The target is EIIBCA-Man from the Terrabacteria group, a component of a bacterial sugar-uptake phosphotransferase system, and the sequence used here may cover just one of its domains. The site takes in the charged end of a helix, the loop and strand that follow it, and residues near both ends of the chain. The binder is an antibody Fv, with its heavy and light chains each numbered sequentially. All structures and binding effects described here are computed, not measured.

Target sequence: MNIVGITSCTCGIAHTYMAREKLLETGEKFGWSVKIETQGSGGVEFALTDEDINAADCVLIASDVAVSGTERFKGKPMVKVPVATAIKSPEHLLRKIEEKLGAMKK

Starting design: VH: EVQLVESGGGLVQPGGSLRLSCAASGFTISGKLMHWVRQAPGKGLEWVASIYTGDGYTSYADSVKGRFTISADTSKNTAYLQMNSLRAEDTAVYYCARRGTSPSSEPNIVYWGQGTLVTVSS VL: DIQMTQSPSSLSASVGDRVTITCRASQSILNNLAWYQQKPGKAPKLLIYSASTLESGVPSRFSGSRSGTDFTLTISSLQPEDFATYYCQQNFREPWTFGQGTKVEIK

Structure prediction before any mutation:
Amino acid sequence: MNIVGITSCTCGIAHTYMAREKLLETGEKFGWSVKIETQGSGGVEFALTDEDINAADCVLIASDVAVSGTERFKGKPMVKVPVATAIKSPEHLLRKIEEKLGAMKK
Amino acid sequence: EVQLVESGGGLVQPGGSLRLSCAASGFTISGKLMHWVRQAPGKGLEWVASIYTGDGYTSYADSVKGRFTISADTSKNTAYLQMNSLRAEDTAVYYCARRGTSPSSEPNIVYWGQGTLVTVSS
Amino acid sequence: DIQMTQSPSSLSASVGDRVTITCRASQSILNNLAWYQQKPGKAPKLLIYSASTLESGVPSRFSGSRSGTDFTLTISSLQPEDFATYYCQQNFREPWTFGQGTKVEIK
């Protein structure tokens, strides 16, 4: 399964990176491709490519603030959660996405 | 360069046991998902088992559950498949495998060992 | 479990022929389909992922497509090195399942 996402936090860059790391580790465990862009005071890092977005089955926004560039995700299933959800419950979060996508017909 | 080298295959009687090894080089298996995939002679590919070495999570195909145990020793950079209560239908080439590491190849299996043959016969 | 039904089981073709292999998923897998090539005595080699994207170093005569749960691998002009067995695999969810394979033989 292919997930792209954005992490961003008002509490500082550390939570933004921690959420990204948790999602990447969980992706490895599940055998998924997980690619996470960070948006913070230092700008955009780990920017998603058009290839990444095109291959994605779902977009995960793990953010406490509005994120930029969501137009590039048009037509993709989207899940929005607080950044803390990605830090504290990354496996349950990704399993819920799997359930949602597994329930889709066609 | 990533390499996976399987060993431990051979001839065994039904009900017997074998332990396969997969020695990895060119990457550290710590925090990685490792797979065993098998292929019976003249047949297709079948996923057998996986281990995530970050927390020791394992998963198995129904056909081997309760008989096979996947494990890893990160200090030896080696994954294992303990095969017990072997049956004739377990006869196959067993591959150690890992997903690609480049953005373009995830989540697909890219790295395969050479395979090791297990023959279960009286 | 998601079953992958691959057809034909074998085909005979000449160098230069257009070859088409199909794979059907028992349920939606979106674009989560890979195509592998396997030669005798060798491990499988990834050709196509995400239904239609060529792996690096794969010749452009290979292409993949999707229509719903039906997937197609096409070889536009068969070359001598393309005589092999081809497998589809879904990587949408565990257990990751393979098609039964298609052996492409020289006519």

At the outset, the heavy chain gathers around target Glu28 and Lys29, and its CDR-H3 loop runs along target Trp32, Ser33 and Lys35. The light chain meets target Met1, Asn2, Asp57, Leu101 and Gly102. Each variant is compared with its parent, the best design up to that point.

Heavy Glu106→Asp, in CDR-H3, leaves predicted affinity essentially unchanged. Aspartate keeps the negative charge on a shorter side chain and rests against target Ser33 as glutamate does, so the extra reach seems to matter little. The starting design remains the parent.

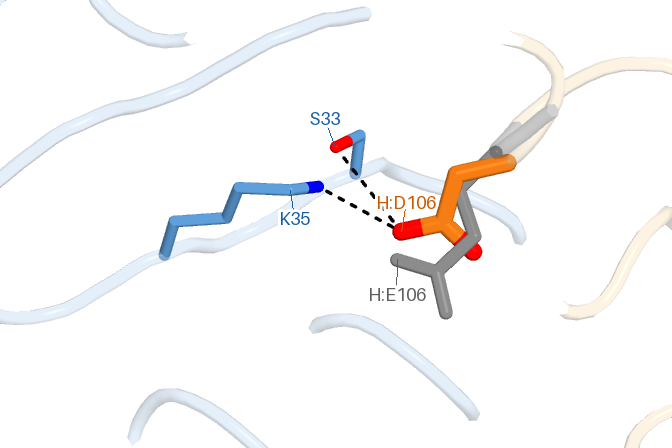
Heavy Glu106→Asp beside target Ser33 and Lys35, with the old side chain in gray, the new one in orange and target residues in blue. Dashes in these pictures mark polar contacts in a single prediction; the discussion ignores those that don't recur across predictions.

Light Phe92→Ile, in CDR-L3, is predicted to bind about as well as the parent. The phenyl ring lies against target Met1, Leu101 and Gly102, whereas the smaller isoleucine reaches only Met1. Light Ser28 and Leu30 pick up contact with target Lys105, which may offset the loss. The swap is not kept.

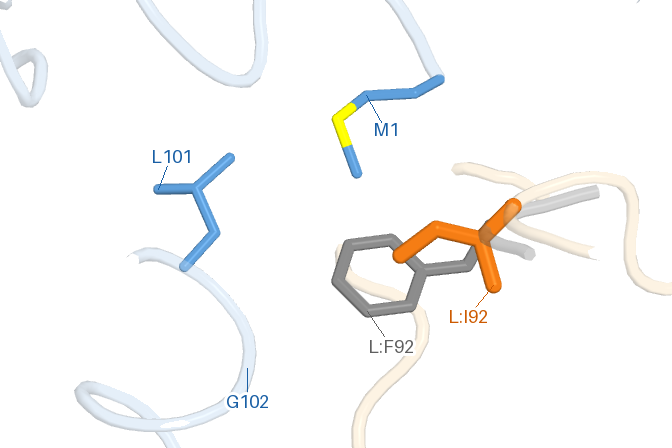
Light Phe92→Ile with target Met1, Leu101 and Gly102.

Heavy Leu33→Tyr, in CDR-H1, is predicted to impair binding severely. Leucine packs against target Lys29 and forms a backbone hydrogen bond with target Glu28. The variant cannot be placed reliably on the target, so any explanation is tentative, but a bulky phenol may not fit so close to the end of the helix.

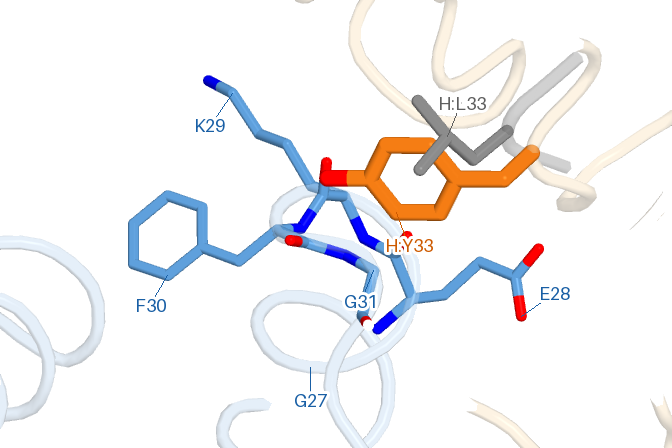
Heavy Leu33→Tyr, laid onto the parent's pose, with target residues Gly27 through Gly31.

With heavy Leu33→Phe, predicted affinity again falls steeply, and no dependable binding geometry emerges. Phenylalanine lacks the hydroxyl of tyrosine and is hydrophobic like leucine, which suggests that the size or flat shape of the ring is the difficulty. Neither aromatic swap is retained.

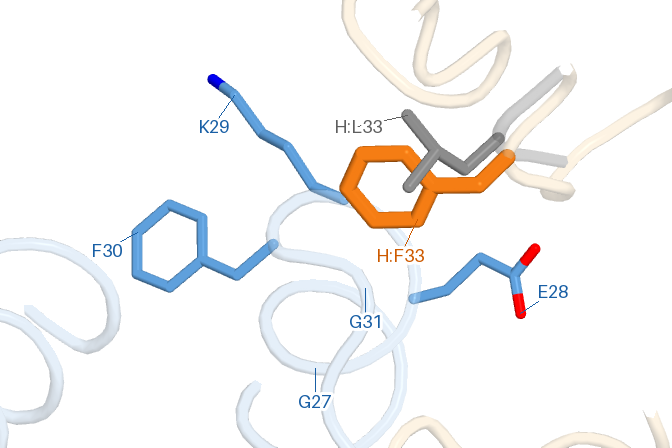
Heavy Leu33→Phe, superimposed on the parent's pose, with target residues Gly27 through Gly31.

Heavy Arg99→Thr, in CDR-H3, is computed to be highly unfavorable. The arginine lies against target Glu28, forms a salt bridge with it and hydrogen-bonds to the backbone of target Trp32. The variant's pose is uncertain, but a short, neutral threonine could hardly tie the helix to the following loop in the same way. Arginine stays.

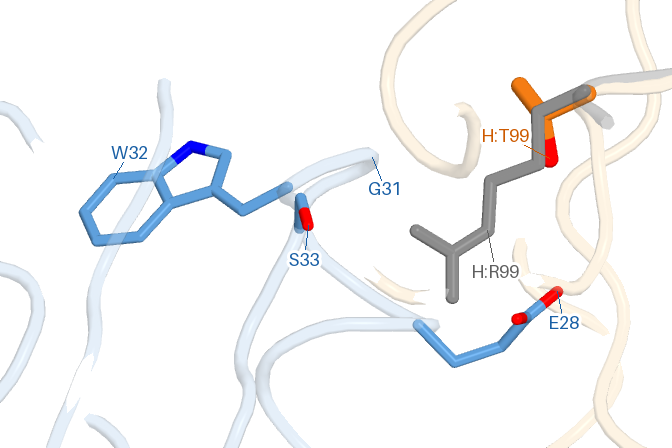
Heavy Arg99→Thr, laid onto the parent's pose, with target Glu28, Gly31, Trp32 and Ser33.

Heavy Leu33→Lys is predicted to bind far worse and is also dropped. The model finds no trustworthy arrangement for the complex. Although target Glu28 is nearby, the leucine's packing partner is target Lys29, so the swap probably replaces a snug nonpolar contact with a positive charge next to another.

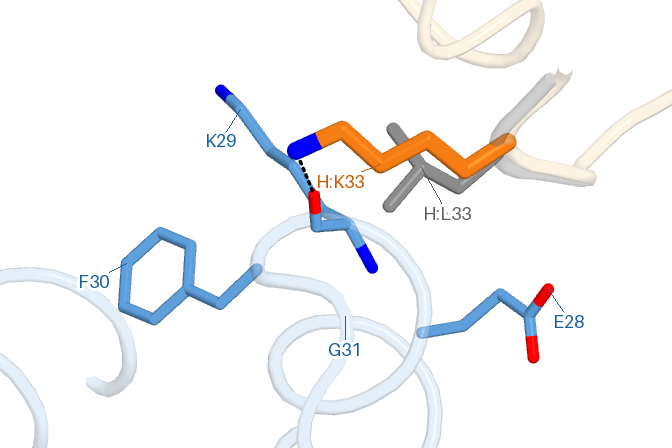
Heavy Leu33→Lys with target Glu28, Lys29, Phe30 and Gly31.

Heavy Gly31→Arg, in CDR-H1, is predicted to improve binding, and the variant becomes the parent. Both glycine and arginine only graze target Glu28, so direct contacts do not account for the gain. A long, positive side chain may benefit from the acidic face of the helix, which carries target Glu25 as well as Glu28.

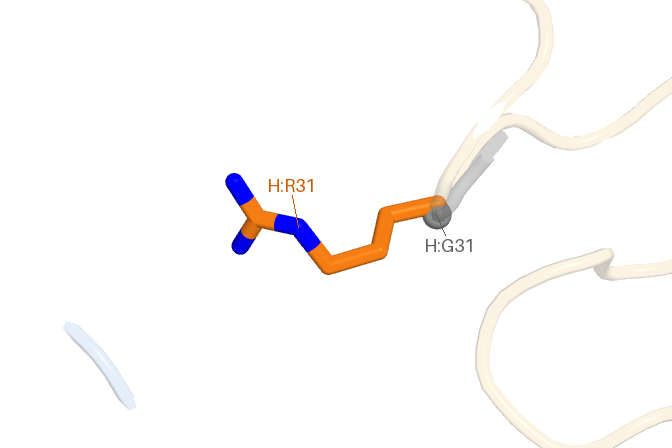
Heavy Gly31→Arg, with no target residue near enough to be drawn.

Predicted affinity rises with heavy Glu106→Pro, which is carried forward alongside heavy Arg31. In the current parent, the glutamate hydrogen-bonds to target Ser33 and forms a salt bridge with target Lys35, whereas proline makes no lasting contact. Heavy Pro107 gains packing against target Gly31, while heavy Arg99 loses its packing on target Glu28 and heavy Pro103 its backbone hydrogen bond to target Lys35. These changes do not readily explain the improvement. Proline restricts the backbone and may steady a useful CDR-H3 shape, something neither glutamate nor aspartate would do.

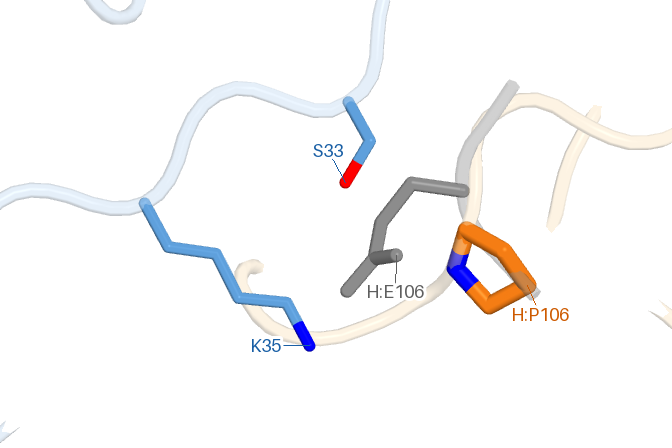
Heavy Glu106→Pro with target Ser33 and Lys35.

Heavy Leu33→Val is computed to be unfavorable and is discarded. Valine keeps the backbone hydrogen bond and the packing that leucine now makes with target Glu28, and it also touches target Lys29, although light Ser28 loses contact with target Lys105. The local contacts show no obvious defect. Together with the aromatic and lysine swaps, the result suggests a need for the particular shape of leucine, with a shorter aliphatic side chain tolerated better than a ring or a charge.

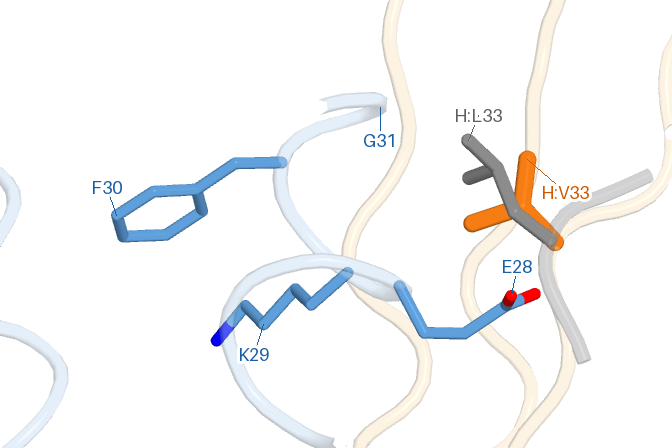
Heavy Leu33→Val with target Glu28, Lys29, Phe30 and Gly31.

With heavy Arg31→Ile, predicted affinity decreases, so arginine is retained. Isoleucine skims target Glu28 just as arginine does, and the contact between light Ser28 and target Lys105 disappears. Since arginine outperforms both glycine and isoleucine, its advantage more plausibly comes from charge and reach than from bulk alone.

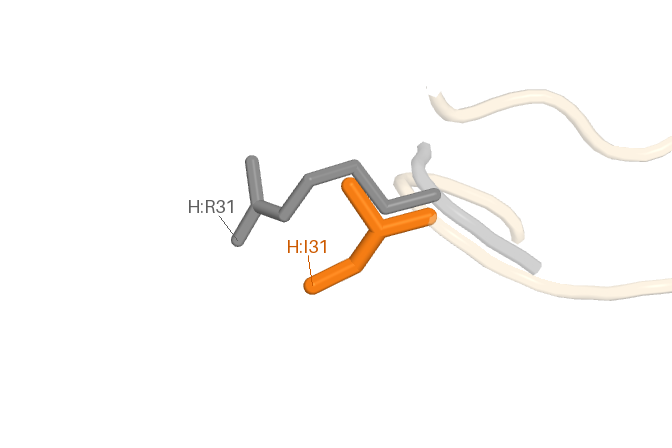
Heavy Arg31→Ile, with no target residue within drawing range.

Heavy Tyr57→Phe, in CDR-H2, is computed to be neutral, and the parent stands. Either ring packs against target Lys29, whose long aliphatic stem makes a good partner for an aromatic face. The hydroxyl appears dispensable.

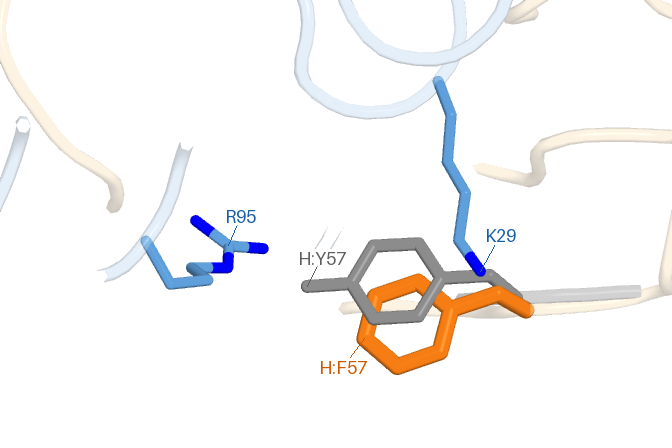
Heavy Tyr57→Phe with target Lys29 and Arg95.

Heavy Pro107→Ala, in CDR-H3, is predicted to bind better and joins heavy Arg31 and Pro106 in the new parent. Proline lies against target Gly31, Trp32 and Ser33. Alanine keeps the Trp32 contact and forms a backbone hydrogen bond with Ser33, plausibly because removing the proline ring frees an amide hydrogen to pair with the target strand. Heavy Ser104 also comes to rest on target Lys35, and light Phe92 on target Gly102 and Ala103, while light Ser28 lets go of target Lys105.

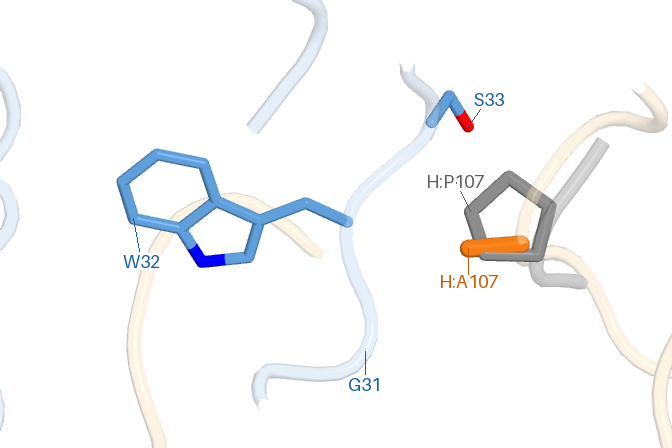
Heavy Pro107→Ala with target Gly31, Trp32 and Ser33.

Heavy Arg98→Tyr, at the base of CDR-H3, is predicted to impair binding and is not adopted. Arginine forms a salt bridge with target Glu28, while tyrosine has no stable partner on the target. The surrounding interface also shifts: heavy Leu33 loses its packing on target Glu28, heavy Arg99 its bond to the target Trp32 backbone, and heavy Ser104 its contact with target Lys35. Heavy Ser105 gains a hydrogen bond to the backbone of target Gly31, and heavy Pro106 settles on target Glu28 and Gly31, but these apparently cannot make up for the losses.

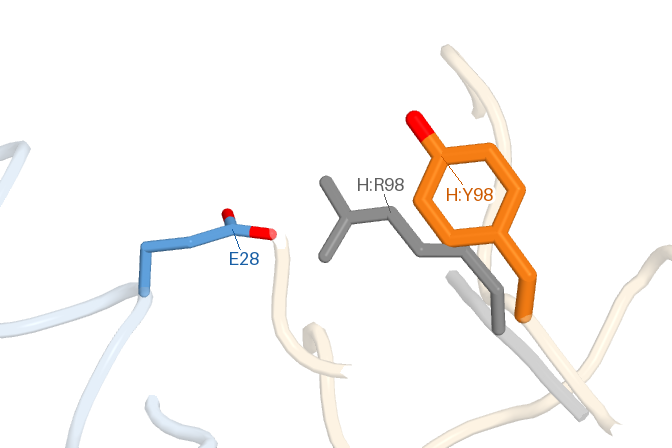
Heavy Arg98→Tyr with target Glu28.

Predicted affinity falls with heavy Pro103→Arg, also in CDR-H3. In the parent, proline makes a nonpolar contact with target Leu24, but arginine finds nothing to hold consistently. The backbone hydrogen bond from heavy Ala107 to target Ser33 and the packing of heavy Ser104 on target Lys35 are both lost. Proline probably helps position the loop as well as touching the helix, and it is kept.

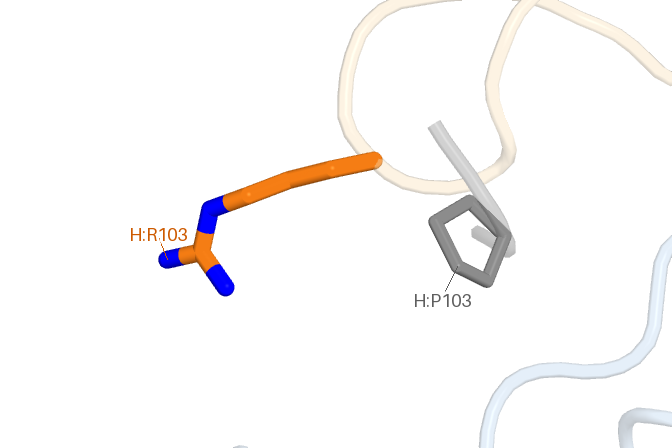
Heavy Pro103→Arg, with the parent laid onto the variant's pose and no target residue close enough to be drawn.

Light Glu94→Phe, in CDR-L3, makes no appreciable difference to predicted affinity and is left out. Glutamate only brushes target Lys105, and phenylalanine is similarly marginal near target Phe30 and Gly31. Light Leu30 gains contact with target Met1 and Leu101, and heavy Ala107 with target Gly31. Meanwhile, light Phe92 leaves target Gly102 and Ala103, and light Arg93 also leaves Ala103. The exchanges seem to balance.

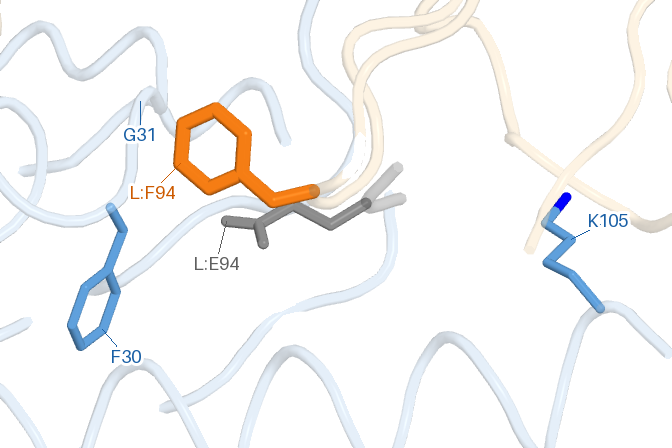
Light Glu94→Phe with target Phe30, Gly31 and Lys105.

Heavy Ala107→Lys is predicted to bind worse, so alanine remains. Lysine packs against target Trp32 and Ser33 but lacks the backbone hydrogen bond to Ser33. The salt bridge between heavy Arg99 and target Glu28 is lost, as is the contact of heavy Ser104 with target Lys35, and light Asn32 replaces light Ser50 in bonding to target Asn2. Lysine has the amide hydrogen that proline lacks, so a small side chain also seems necessary for the backbone to approach the strand.

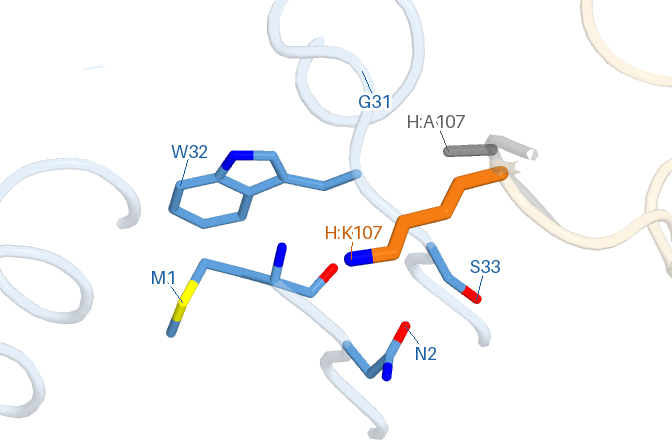
Heavy Ala107→Lys with target Met1, Asn2, Gly31, Trp32 and Ser33.

Heavy Asp55→Met, in CDR-H2, is computed to be strongly unfavorable and is rejected. Aspartate packs on target Lys29 and forms a salt bridge with it, despite lying close to the like charge of target Glu91. The variant has no reliable pose, but the outcome suggests that the salt bridge is worth much more than relief from that repulsion.

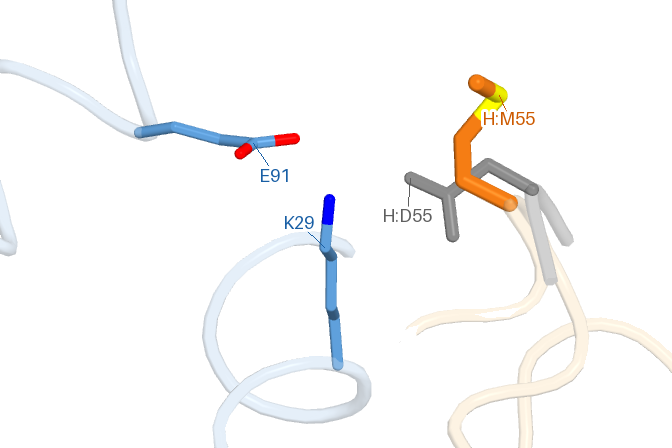
Heavy Asp55→Met, laid onto the parent's pose, with target Lys29 and Glu91.

The best design overall carries heavy Gly31→Arg/Glu106→Pro/Pro107→Ala and an unchanged light chain. It is predicted to bind far better than the starting design, and its interface is modelled with confidence. In this model, heavy Arg31 forms a salt bridge with target Glu25, which supports an electrostatic role, although that contact is not evident when the swap is first made.

Final design: VH: EVQLVESGGGLVQPGGSLRLSCAASGFTISRKLMHWVRQAPGKGLEWVASIYTGDGYTSYADSVKGRFTISADTSKNTAYLQMNSLRAEDTAVYYCARRGTSPSSPANIVYWGQGTLVTVSS VL: DIQMTQSPSSLSASVGDRVTITCRASQSILNNLAWYQQKPGKAPKLLIYSASTLESGVPSRFSGSRSGTDFTLTISSLQPEDFATYYCQQNFREPWTFGQGTKVEIK

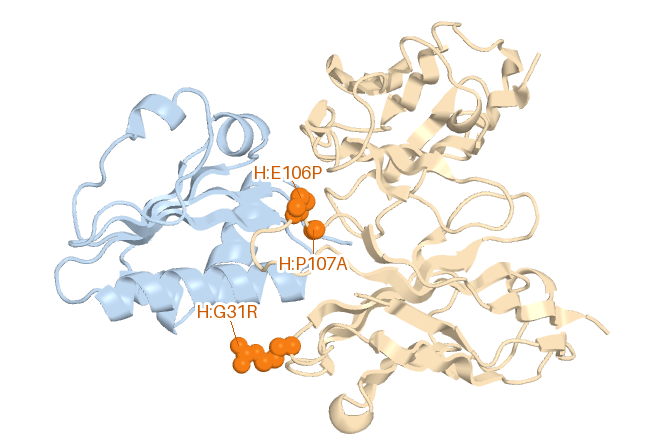
The whole final complex, with the target in pale blue, the binder in pale orange and side chains that differ from the start as orange spheres.

The predictions favor a binder that complements the charges at the end of the target helix. On the heavy chain, this means Arg98 and Arg99 against target Glu28, Arg31 toward target Glu25, and Asp55 against target Lys29. Heavy position 33 is best served by leucine, and heavy position 57 accepts either tyrosine or phenylalanine. In CDR-H3, prolines are favored at positions 103 and 106, while position 107 suits a small residue whose backbone can bond to target Ser33. The light chain covers the target's termini and Asp57, and it tolerates the swaps tried at positions 92 and 94. The changes to avoid are removing the charges that pair with target Glu28 and Lys29, placing a ring, a lysine or a shorter branched side chain at heavy position 33, and putting long, basic residues at heavy positions 103 or 107.